# Antibody substitutions against a DUF4258 domain protein

The binder covers a helix and neighbouring strands on the target, a DUF4258 domain-containing protein from Desulfurococcaceae. This surface mixes hydrophobic and charged side chains.

Target sequence: MKIRYTLHALERIHQRGIAKELVEECIRNPDRDEKLEYAHRCIKKLNDMVLIVIYRKDNDSIMILTAFKSTKSINIYRIAAFTY

Starting antibody Fv: VH: QVQLTESGPGLVAPSQSLSITCTVSGFSLTSSTVHWVRQPPGKGLEWLVVISPSGIELYNSALKSRLSISKDNSKSQVFLKMNSLQTDDTAMYYCARDDDGGYWGQGTTLTVSS VL: DIELTQSPATLSVTPGDSVSLSCRASQSVFNYLHWYQQKSHESPRLLIKYASQSLSGIPSRFSGSGSGTDFTLSINSVETEDFGMYFCQQTAFEEFTFGGGTKLEIK

Co-folded model of the target and the binder:
């Protein structure tokens, strides 16, 4: 499994202070991983926050589109119909 | 009106360093990504390097040891440096913004010759 | 790294013909594939972004299709001003590779 980043994703994780290692840990060991209409959403709990990673997958290739942290609890049992 | 203009030395001897400047207008370097691309005479386009609004730098891996990019947001300038020039570095050098519409400068020619 | 192979290398046509130019990626670039035109002694011009998105100011005879590894630029009814070089570029990953180009020339 090869994980690669768009320039947009690199810009976002830099601006938001999110380490690549943390993003990749979410991909490998998510608390939730959900298929959206055009992407996947990976969710990992981190102390007082959740890490959310949006990515695309094609065979063995994973392309990270964005990542962000949220203090709001996202209902990980309900599929949300929204785009990032 | 978006505009990019390259300026460089024109002629440089082998083993020396290249410094070229891209001066931009009509947009902010804090909101747009700028690339450097070169084209040897009669050949195709070779992507060199990019700098993002927040300063993320991505390099052509074959050239990374010889390249550096930087910018001065307040002067609206992007700088390309390339070390250890050889004759096969002779090319047209372009800066470009590939957001909306794909804006390119006219290019500046670099000739590497004794 | 990702290689982009363009074919044919040269395409000789008569104005009015419809043509297709191919770009193949060595691995999936999703829809992060862009097409450029370069006429003699000019800077490249962006024709199509993200495989198939049209741009303001580009004639409607230019269209793009494909995703993943196989991409096509189509020119419906080639005009004399269309002769020149065509390049594909991928921006899916951390290196923004160009293809080798296709020369479109008058027969």
């Amino acid at each position: 499994m090869k994980i690669r980043y768009t320039l947009h994703a690199l810009e976002r994780i830099h601006q938001r202070g999110i380490a690549k290692e943390l993003v990749e840990e979410c991909i490998r060991n998510p608390d939730r991983d959900e298929k959206l209409e055009y992407a996947h959403r990976c969710i990992k709990k981190l102390n007082d926050m959740v890490l959310i990673v949006i990515y695309r997958k094609d065979n063995d290739s994973i392309m990270i589109l964005t990542a962000f942290k949220s203090t709001k609890s996202i209902n990980i049992y309900r599929i949300a119909a929204f785009t990032y | 009106q978006v505009q990019l203009t390259e300026s460089g030395p024109g002629l440089v001897a082998p083993s020396q360093s290249l410094s070229i400047t891209c001066t931009v207008s009509g947009f902010s370097l804090t909101s747009s990504t700028v690339h450097w691309v070169r084209q040897p005479p009669g050949k195709g386009l070779e992507w060199l390097v990019v700098i993002s609004p927040s300063g993320i730098e991505l390099y052509n891996s074959a050239l990374k040891s010889r390249l550096s990019i930087s910018k001065d947001n307040s002067k609206s300038q992007v700088f390309l440096k390339m070390n250890s020039l050889q004759t096969d570095d002779t090319a047209m050098y372009y800066c470009a913004r590939d957001d909306d519409g794909g804006y390119w400068g006219q290019g500046t020619t670099l000739t590497v010759s004794s | 790294d990702i290689e982009l192979t363009q074919s044919p290398a040269t395409l000789s046509v008569t104005p009015g013909d419809s043509v297709s130019l191919s770009c193949r990626a060595s691995q999936s670039v999703f829809n992060y594939l862009h097409w450029y035109q370069q006429k003699s002694h000019e800077s490249p011009r962006l024709l199509i972004k993200y495989a198939s998105q049209s741009l303001s100011g580009i004639p409607s005879r230019f269209s793009g299709s494909g995703s993943g590894t196989d991409f096509t630029l189509s020119i419906n009814s080639v005009e004399t001003e269309d002769f020149g070089m065509y390049f594909c570029q991928q921006t899916a990953f951390e290196e923004f590779t160009f293809g080798g180009g296709t020369k479109l020339e008058i027969k």

Binder residues are marked HC (heavy chain) or LC (light chain) and numbered sequentially along each chain; unmarked residues are the target's. Initially, HC CDR-H2 meets Leu7, Leu10, Glu11 and His14 on the helix, while LC CDR-L1 meets Arg56, Lys57, Asp58 and Met63 on the strands.

Every structure and outcome here is a computed prediction, not an experimental measurement. Each mutant is compared with the reference, the best design so far.

## Serine in place of HC Pro53, glutamate of LC Tyr32, methionine of LC Ala92, leucine of LC Phe96

Q: How does the starting design take these substitutions?

A: The mutant is a much poorer predicted binder, with no reliable placement. It gives up two rings, LC Tyr32 against Thr6 and Met63 and LC Phe96 against Leu7, so lost packing may contribute.

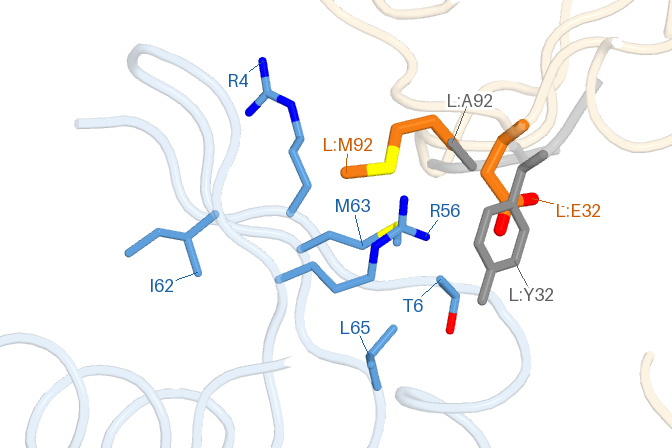
LC Glu32 and LC Met92 near Thr6 and Met63, with old side chains gray, new ones orange and target residues blue. Here and below, any dashes link polar atoms that lie close in one sampled model; the text goes by what most predictions agree on, which may be fewer bonds.

## Tyrosine in place of HC Pro53 and HC Ile56, glutamate of LC Phe30, valine of LC Ala92

Q: What follows from altering both chains this way?

A: A much poorer predicted binder results, without a dependable pose. LC Phe30 lies across Arg56, Lys57, Asp58 and Met63 in the reference. Glutamate lacks its broad face and might repel Asp58, though any of the substitutions could matter.

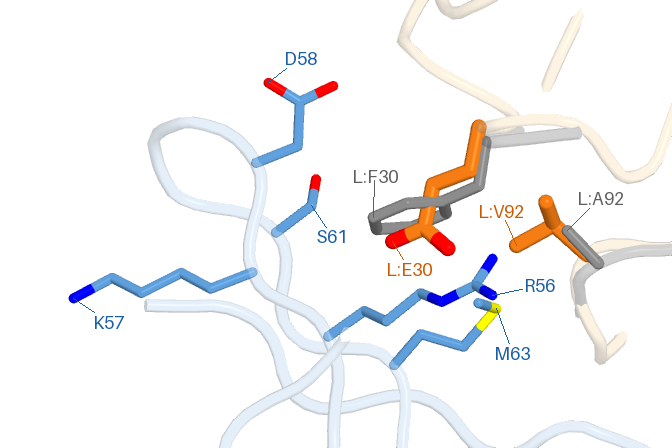
LC Glu30 and LC Val92 overlaid on the earlier pose, with Arg56, Asp58 and Met63.

## Asparagine in place of HC Pro53, valine of LC Phe30, threonine of LC Phe93, phenylalanine of LC Glu94

Q: How does this redistribution of rings fare?

A: It gives a much poorer predicted binder that cannot be confidently placed. Both phenylalanines touching Met63 are gone, as is the charge that pairs LC Glu94 with Lys20.

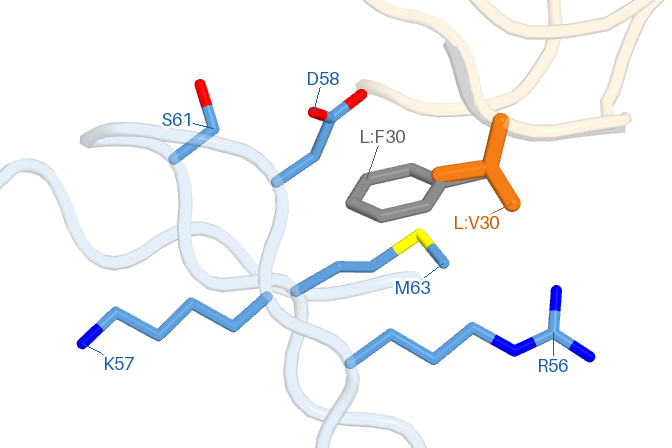
LC Val30 overlaid on the earlier pose, with Arg56, Asp58 and Met63.

## Lysine in place of HC Pro53, tyrosine of LC Phe30 and LC Phe96, serine of LC Ala92

Q: What do a lysine and three hydroxyls do?

A: This mutant is a poorer predicted binder. HC Lys53 gains contact with Glu11, and LC Tyr30 keeps most of the old packing while hydrogen-bonding to the Asp58 backbone. LC Tyr96 only grazes Leu7, but these contacts do not clearly explain the decline.

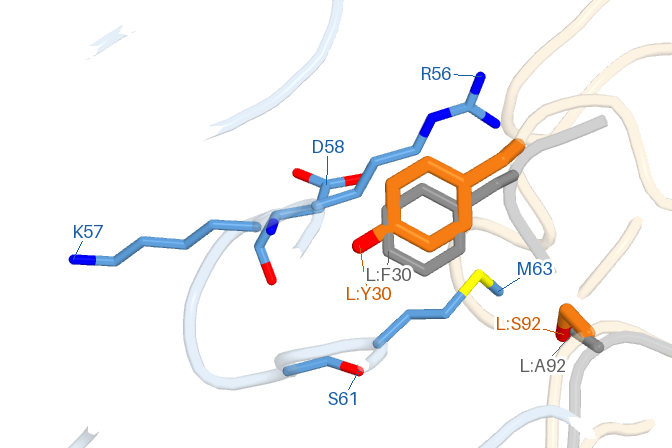
LC Tyr30 and LC Ser92, with Arg56, Asp58 and Met63.

## Glutamate in place of HC Asp98, threonine of LC Ser28

Q: Do two conservative substitutions matter?

A: Yes, the mutant is a better predicted binder and becomes the reference. LC Thr28 hydrogen-bonds to and packs against Asp58, as serine does. Neither acid at HC 98, in CDR-H3, steadily touches the target, so the contacts leave the gain unexplained.

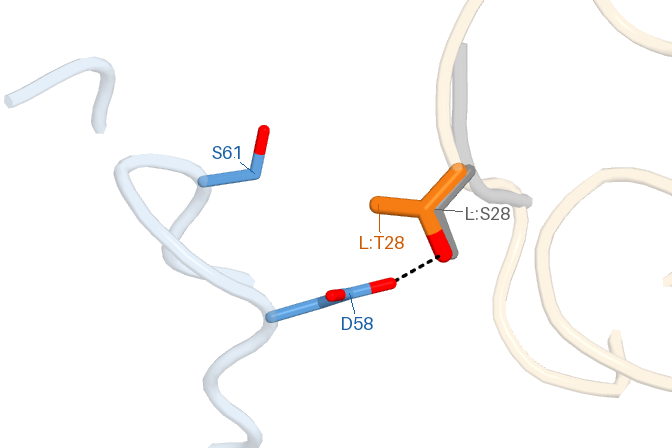
LC Thr28 beside Asp58 and Ser61.

## Isoleucine in place of HC Ser54, phenylalanine of HC Leu58

Q: How does more hydrophobic bulk in CDR-H2 fare?

A: It makes a much poorer predicted binder. HC Ile54 touches Glu11, His14 and Gln15 but loses serine's side-chain hydrogen bond to Glu11, plausibly a costly trade beside a carboxylate. HC Phe58 keeps the contacts with Leu7 and Leu10, while HC Ile56 loses His14.

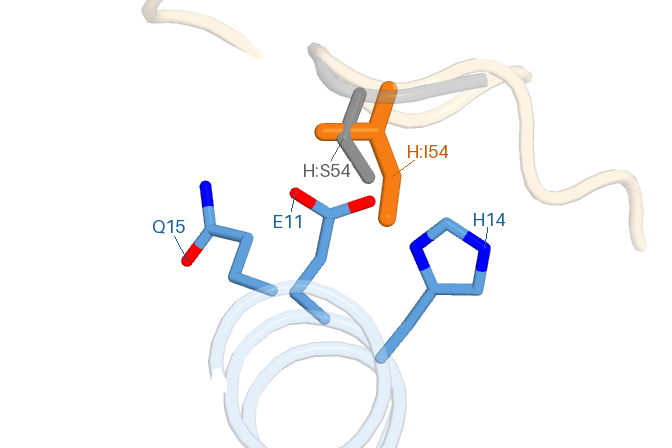
HC Ile54 with Glu11, His14 and Gln15.

## Serine in place of HC Pro53 and LC Thr28

Q: What is the effect of two serines?

A: The mutant is a poorer predicted binder. HC Ser53 adds a hydrogen bond to Glu11 and LC Ser28 still engages Asp58, but HC Val50 loses Leu7. An extra hydrogen bond does not guarantee improvement.

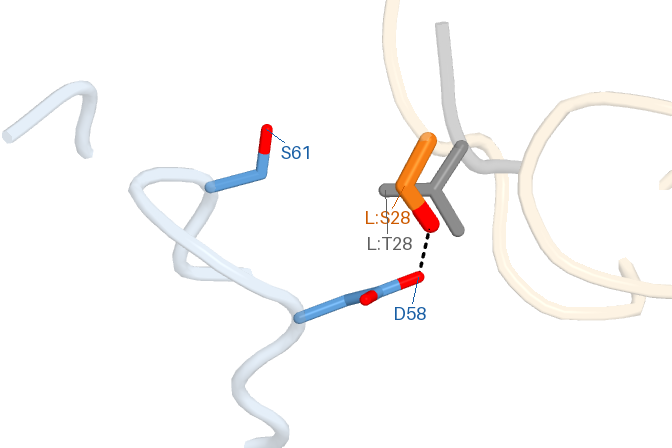
LC Ser28 beside Asp58 and Ser61.

## Tryptophan in place of LC Phe30, threonine of LC Asn31

Q: How does CDR-L1 respond to this pair?

A: The result is a much poorer predicted binder. The larger ring trades Lys57 for Ser61, and LC Thr31 loses asparagine's hydrogen bond to Arg56, perhaps through insufficient reach. Either change could be responsible.

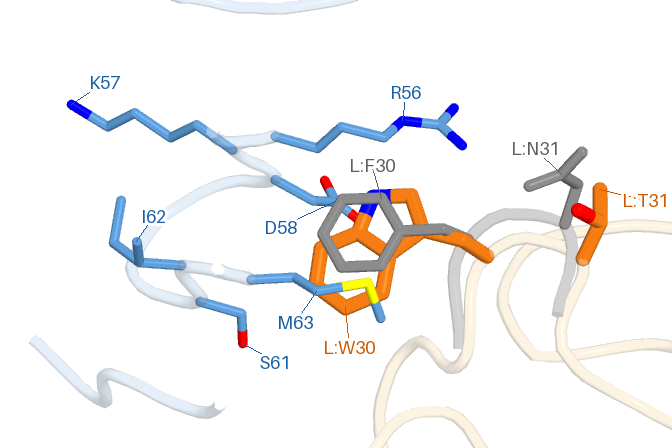
LC Trp30 and LC Thr31, with Arg56, Lys57, Ser61 and Met63.

## Serine in place of HC Glu98 and LC Thr28, glutamate of LC Tyr32

Q: Where do these substitutions leave the design?

A: It is a much poorer predicted binder. LC Glu32 keeps Met63 but loses Thr6, and a charge probably suits the methionine less than a ring does. The two serines show unchanged contacts but also remove the earlier favourable pair.

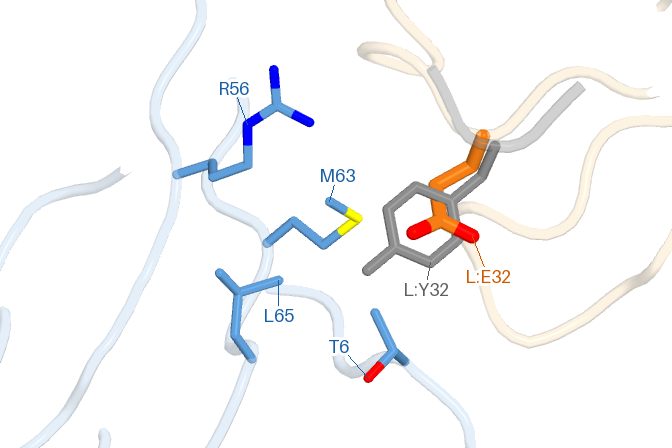
LC Glu32 with Thr6, Arg56 and Met63.

## Isoleucine in place of HC Leu58, serine of LC Ala92, methionine of LC Phe93, tyrosine of LC Phe96

Q: What comes of reworking mainly CDR-L3?

A: A better predicted binder emerges, and all four substitutions enter the reference. LC Ser92 and the LC Thr28 backbone gain hydrogen bonds to Arg4, and LC Glu94 pairs backbone to backbone with Tyr5. LC Met93 keeps Arg4 but leaves Met63, while HC Ile58 and LC Tyr96 only brush the helix. The new bonds to the strand may outweigh the lighter packing.

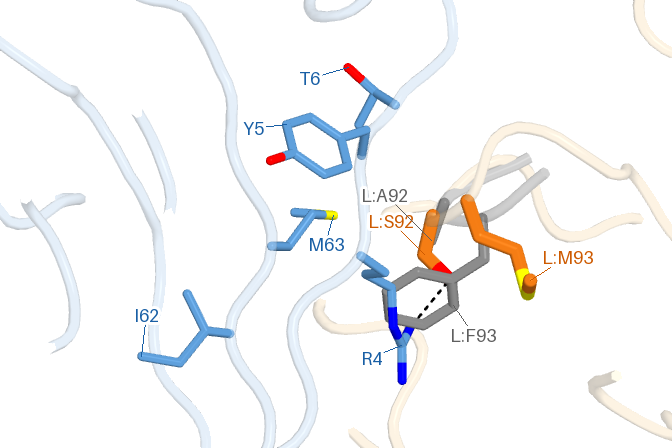
LC Met93 and LC Ser92, with Arg4, Tyr5 and Met63.

## Leucine in place of HC Ile56, threonine of LC Phe30, tyrosine of LC Asn31, isoleucine of LC Glu94

Q: How does this set compare with the reference?

A: It is a much poorer predicted binder. HC Leu56 preserves packing on Leu10 and His14. LC Thr30 takes over hydrogen bonding to Arg56, which LC Tyr31 merely touches, but loses most of the ring's contacts. LC Thr28 lets go of Asp58, and LC Ile94 loses both Tyr5 and Lys20.

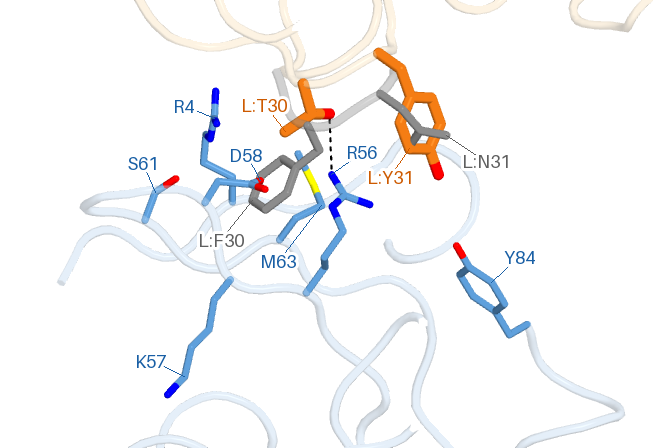
LC Thr30 and LC Tyr31, with Arg56, Asp58 and Met63.

## Tyrosine in place of HC Ser52, glycine of LC Asn31

Q: What happens when one side chain grows and another disappears?

A: The mutant is a much poorer predicted binder, with no trustworthy pose. The replaced residues hydrogen-bond to Glu11 and Arg56 respectively, so both ends of the interface may lose an anchor.

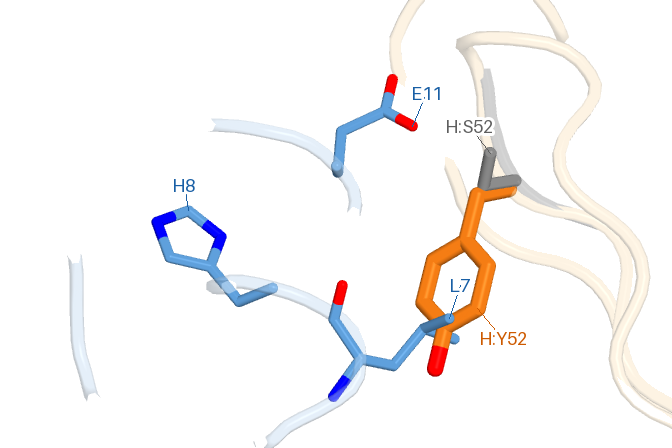
HC Tyr52 overlaid on the earlier pose, with Leu7, His8 and Glu11.

## Isoleucine in place of HC Val50, glutamate of HC Ser52 and HC Ile56, tyrosine of LC Phe30

Q: How does a more acidic CDR-H2 perform here?

A: This is a much poorer predicted binder, and its placement is uncertain. The glutamates replace a hydrogen-bond donor to Glu11 and a hydrophobic partner for Leu10, so repulsion and lost packing are plausible causes.

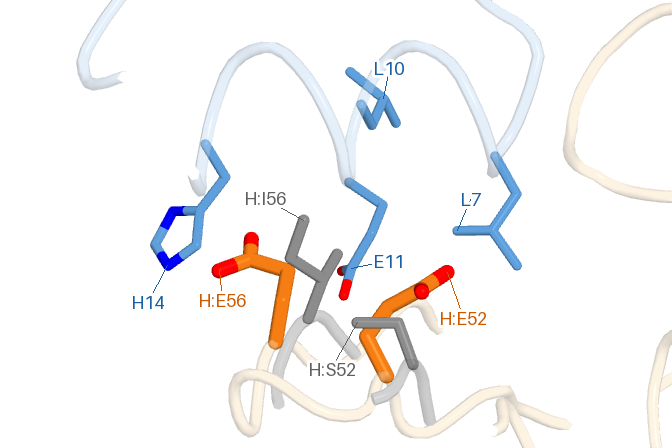
HC Glu56 and HC Glu52 overlaid on the earlier pose, with Leu10, Glu11 and His14.

## Phenylalanine in place of HC Val50, threonine of HC Ser54

Q: What does enlarging these two residues do?

A: It yields a poorer predicted binder. HC Phe50 still meets Leu7, and HC Thr54 keeps both hydrogen bonds to Glu11 while adding packing on Glu11 and His14. The contacts offer no clear reason.

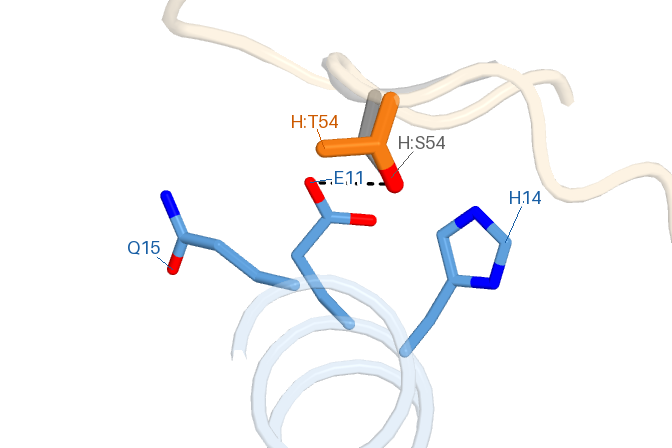
HC Thr54 with Glu11, His14 and Gln15.

## Glutamate in place of HC Thr33, phenylalanine of HC Ser52

Q: How do an acid and a ring fare beside the helix?

A: The mutant is about as good a predicted binder, and the reference stays. HC Glu33, in CDR-H1, hydrogen-bonds to His8, and HC Phe52 packs against Leu7, His8 and Glu11. These gains may offset losses that include two hydrogen bonds to Glu11.

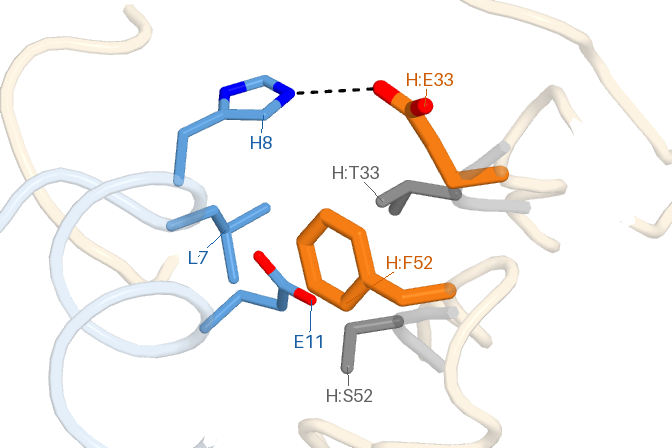
HC Phe52 and HC Glu33, with Leu7, His8 and Glu11.

## Histidine in place of HC Ser52, threonine of HC Pro53, asparagine of LC Phe30

Q: What results from three polar replacements?

A: They give a much poorer predicted binder with no settled pose. Two neighbours of Glu11 change, and the ring spanning Arg56 and Met63 disappears, so blame cannot be assigned.

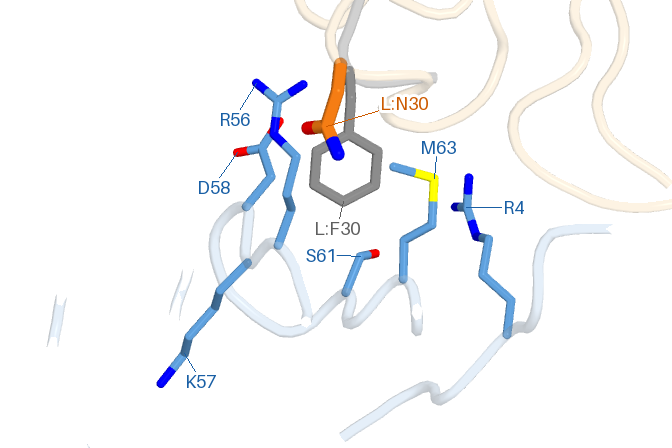
LC Asn30 overlaid on the earlier pose, with Arg56, Asp58 and Met63.

## Alanine in place of HC Ser52, glycine of LC Tyr32, histidine of LC Glu94

Q: How does the interface take this combination?

A: The mutant is a much poorer predicted binder. HC Ala52 has no hydroxyl for Glu11, and LC Gly32 abandons Thr6 and Met63. LC His94 keeps Tyr5 and Leu10 but loses the Lys20 salt bridge.

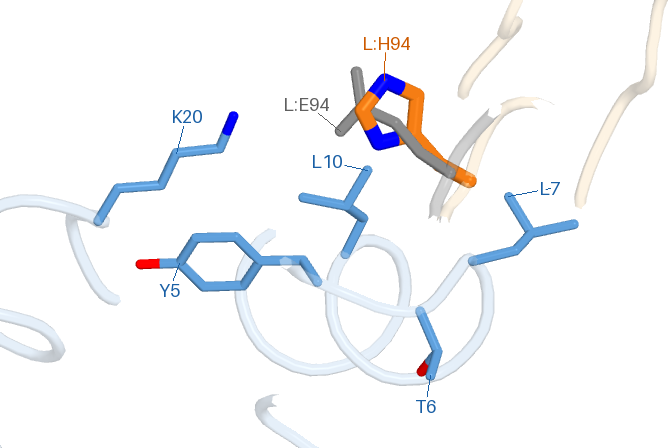
LC His94 with Tyr5, Leu10 and Lys20.

## Lysine in place of HC Pro53, aspartate of HC Gly102, serine of LC Thr91

Q: What do two charges and a smaller side chain bring?

A: The mutant is a better predicted binder and becomes the reference. HC Lys53 packs against Glu11, as proline does, adding a potentially complementary charge. HC Asp102 makes no steady contact and LC Ser91 only grazes Thr6. Part of the gain may be indirect: HC Glu98 now hydrogen-bonds to His8, and the LC Ser92 backbone to Arg4.

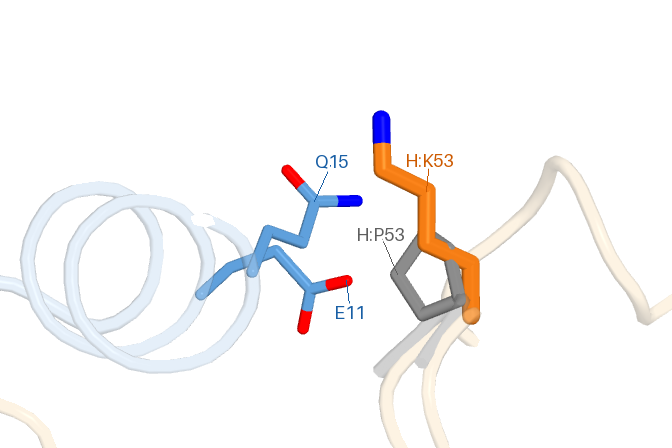
HC Lys53 with Glu11 and Gln15.

## The resulting design

The best design is a much better predicted binder than the start, with a confidently modelled interface. It carries HC Lys53, HC Ile58, HC Glu98, HC Asp102, LC Thr28, LC Ser91, LC Ser92, LC Met93 and LC Tyr96.

Final sequence: VH: QVQLTESGPGLVAPSQSLSITCTVSGFSLTSSTVHWVRQPPGKGLEWLVVISKSGIEIYNSALKSRLSISKDNSKSQVFLKMNSLQTDDTAMYYCAREDDGDYWGQGTTLTVSS VL: DIELTQSPATLSVTPGDSVSLSCRASQTVFNYLHWYQQKSHESPRLLIKYASQSLSGIPSRFSGSGSGTDFTLSINSVETEDFGMYFCQQSSMEEYTFGGGTKLEIK

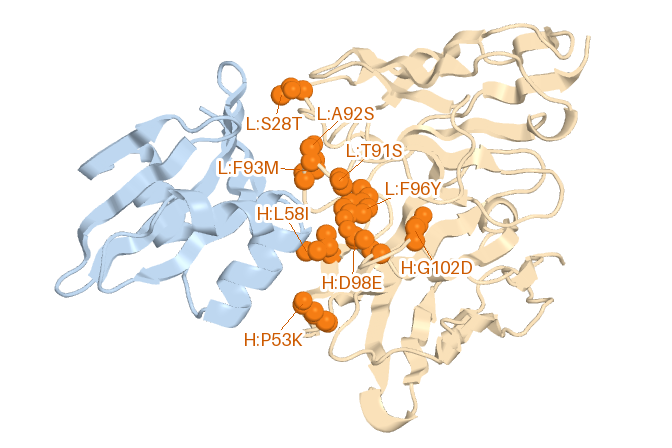
The whole final complex, with the target pale blue, the binder pale orange and side chains differing from the start as orange spheres.

## What the target wants

Because substitutions always come in groups, these preferences are inferences.

On the helix, the predictions favor small hydroxyls at HC 52 and HC 54 for Glu11, although phenylalanine at HC 52 is tolerated alongside HC Glu33. Aliphatic HC Val50 and HC Ile56 cover Leu7, Leu10 and His14, and HC Glu98 reaches His8.

On the strands, they favor LC Phe30 and LC Tyr32 as rings against Met63, LC Asn31 for Arg56, LC Thr28 for Asp58 and Arg4, and LC Ser92 for Arg4. LC Glu94 meets Tyr5 and Leu10, though its Lys20 salt bridge is not evident in the final model.

They disfavor combinations that replace LC Phe30, LC Asn31, LC Tyr32 or LC Glu94, put acids at HC 52 and HC 56, or make HC 54 hydrophobic. Added contacts alone do not ensure a better predicted binder.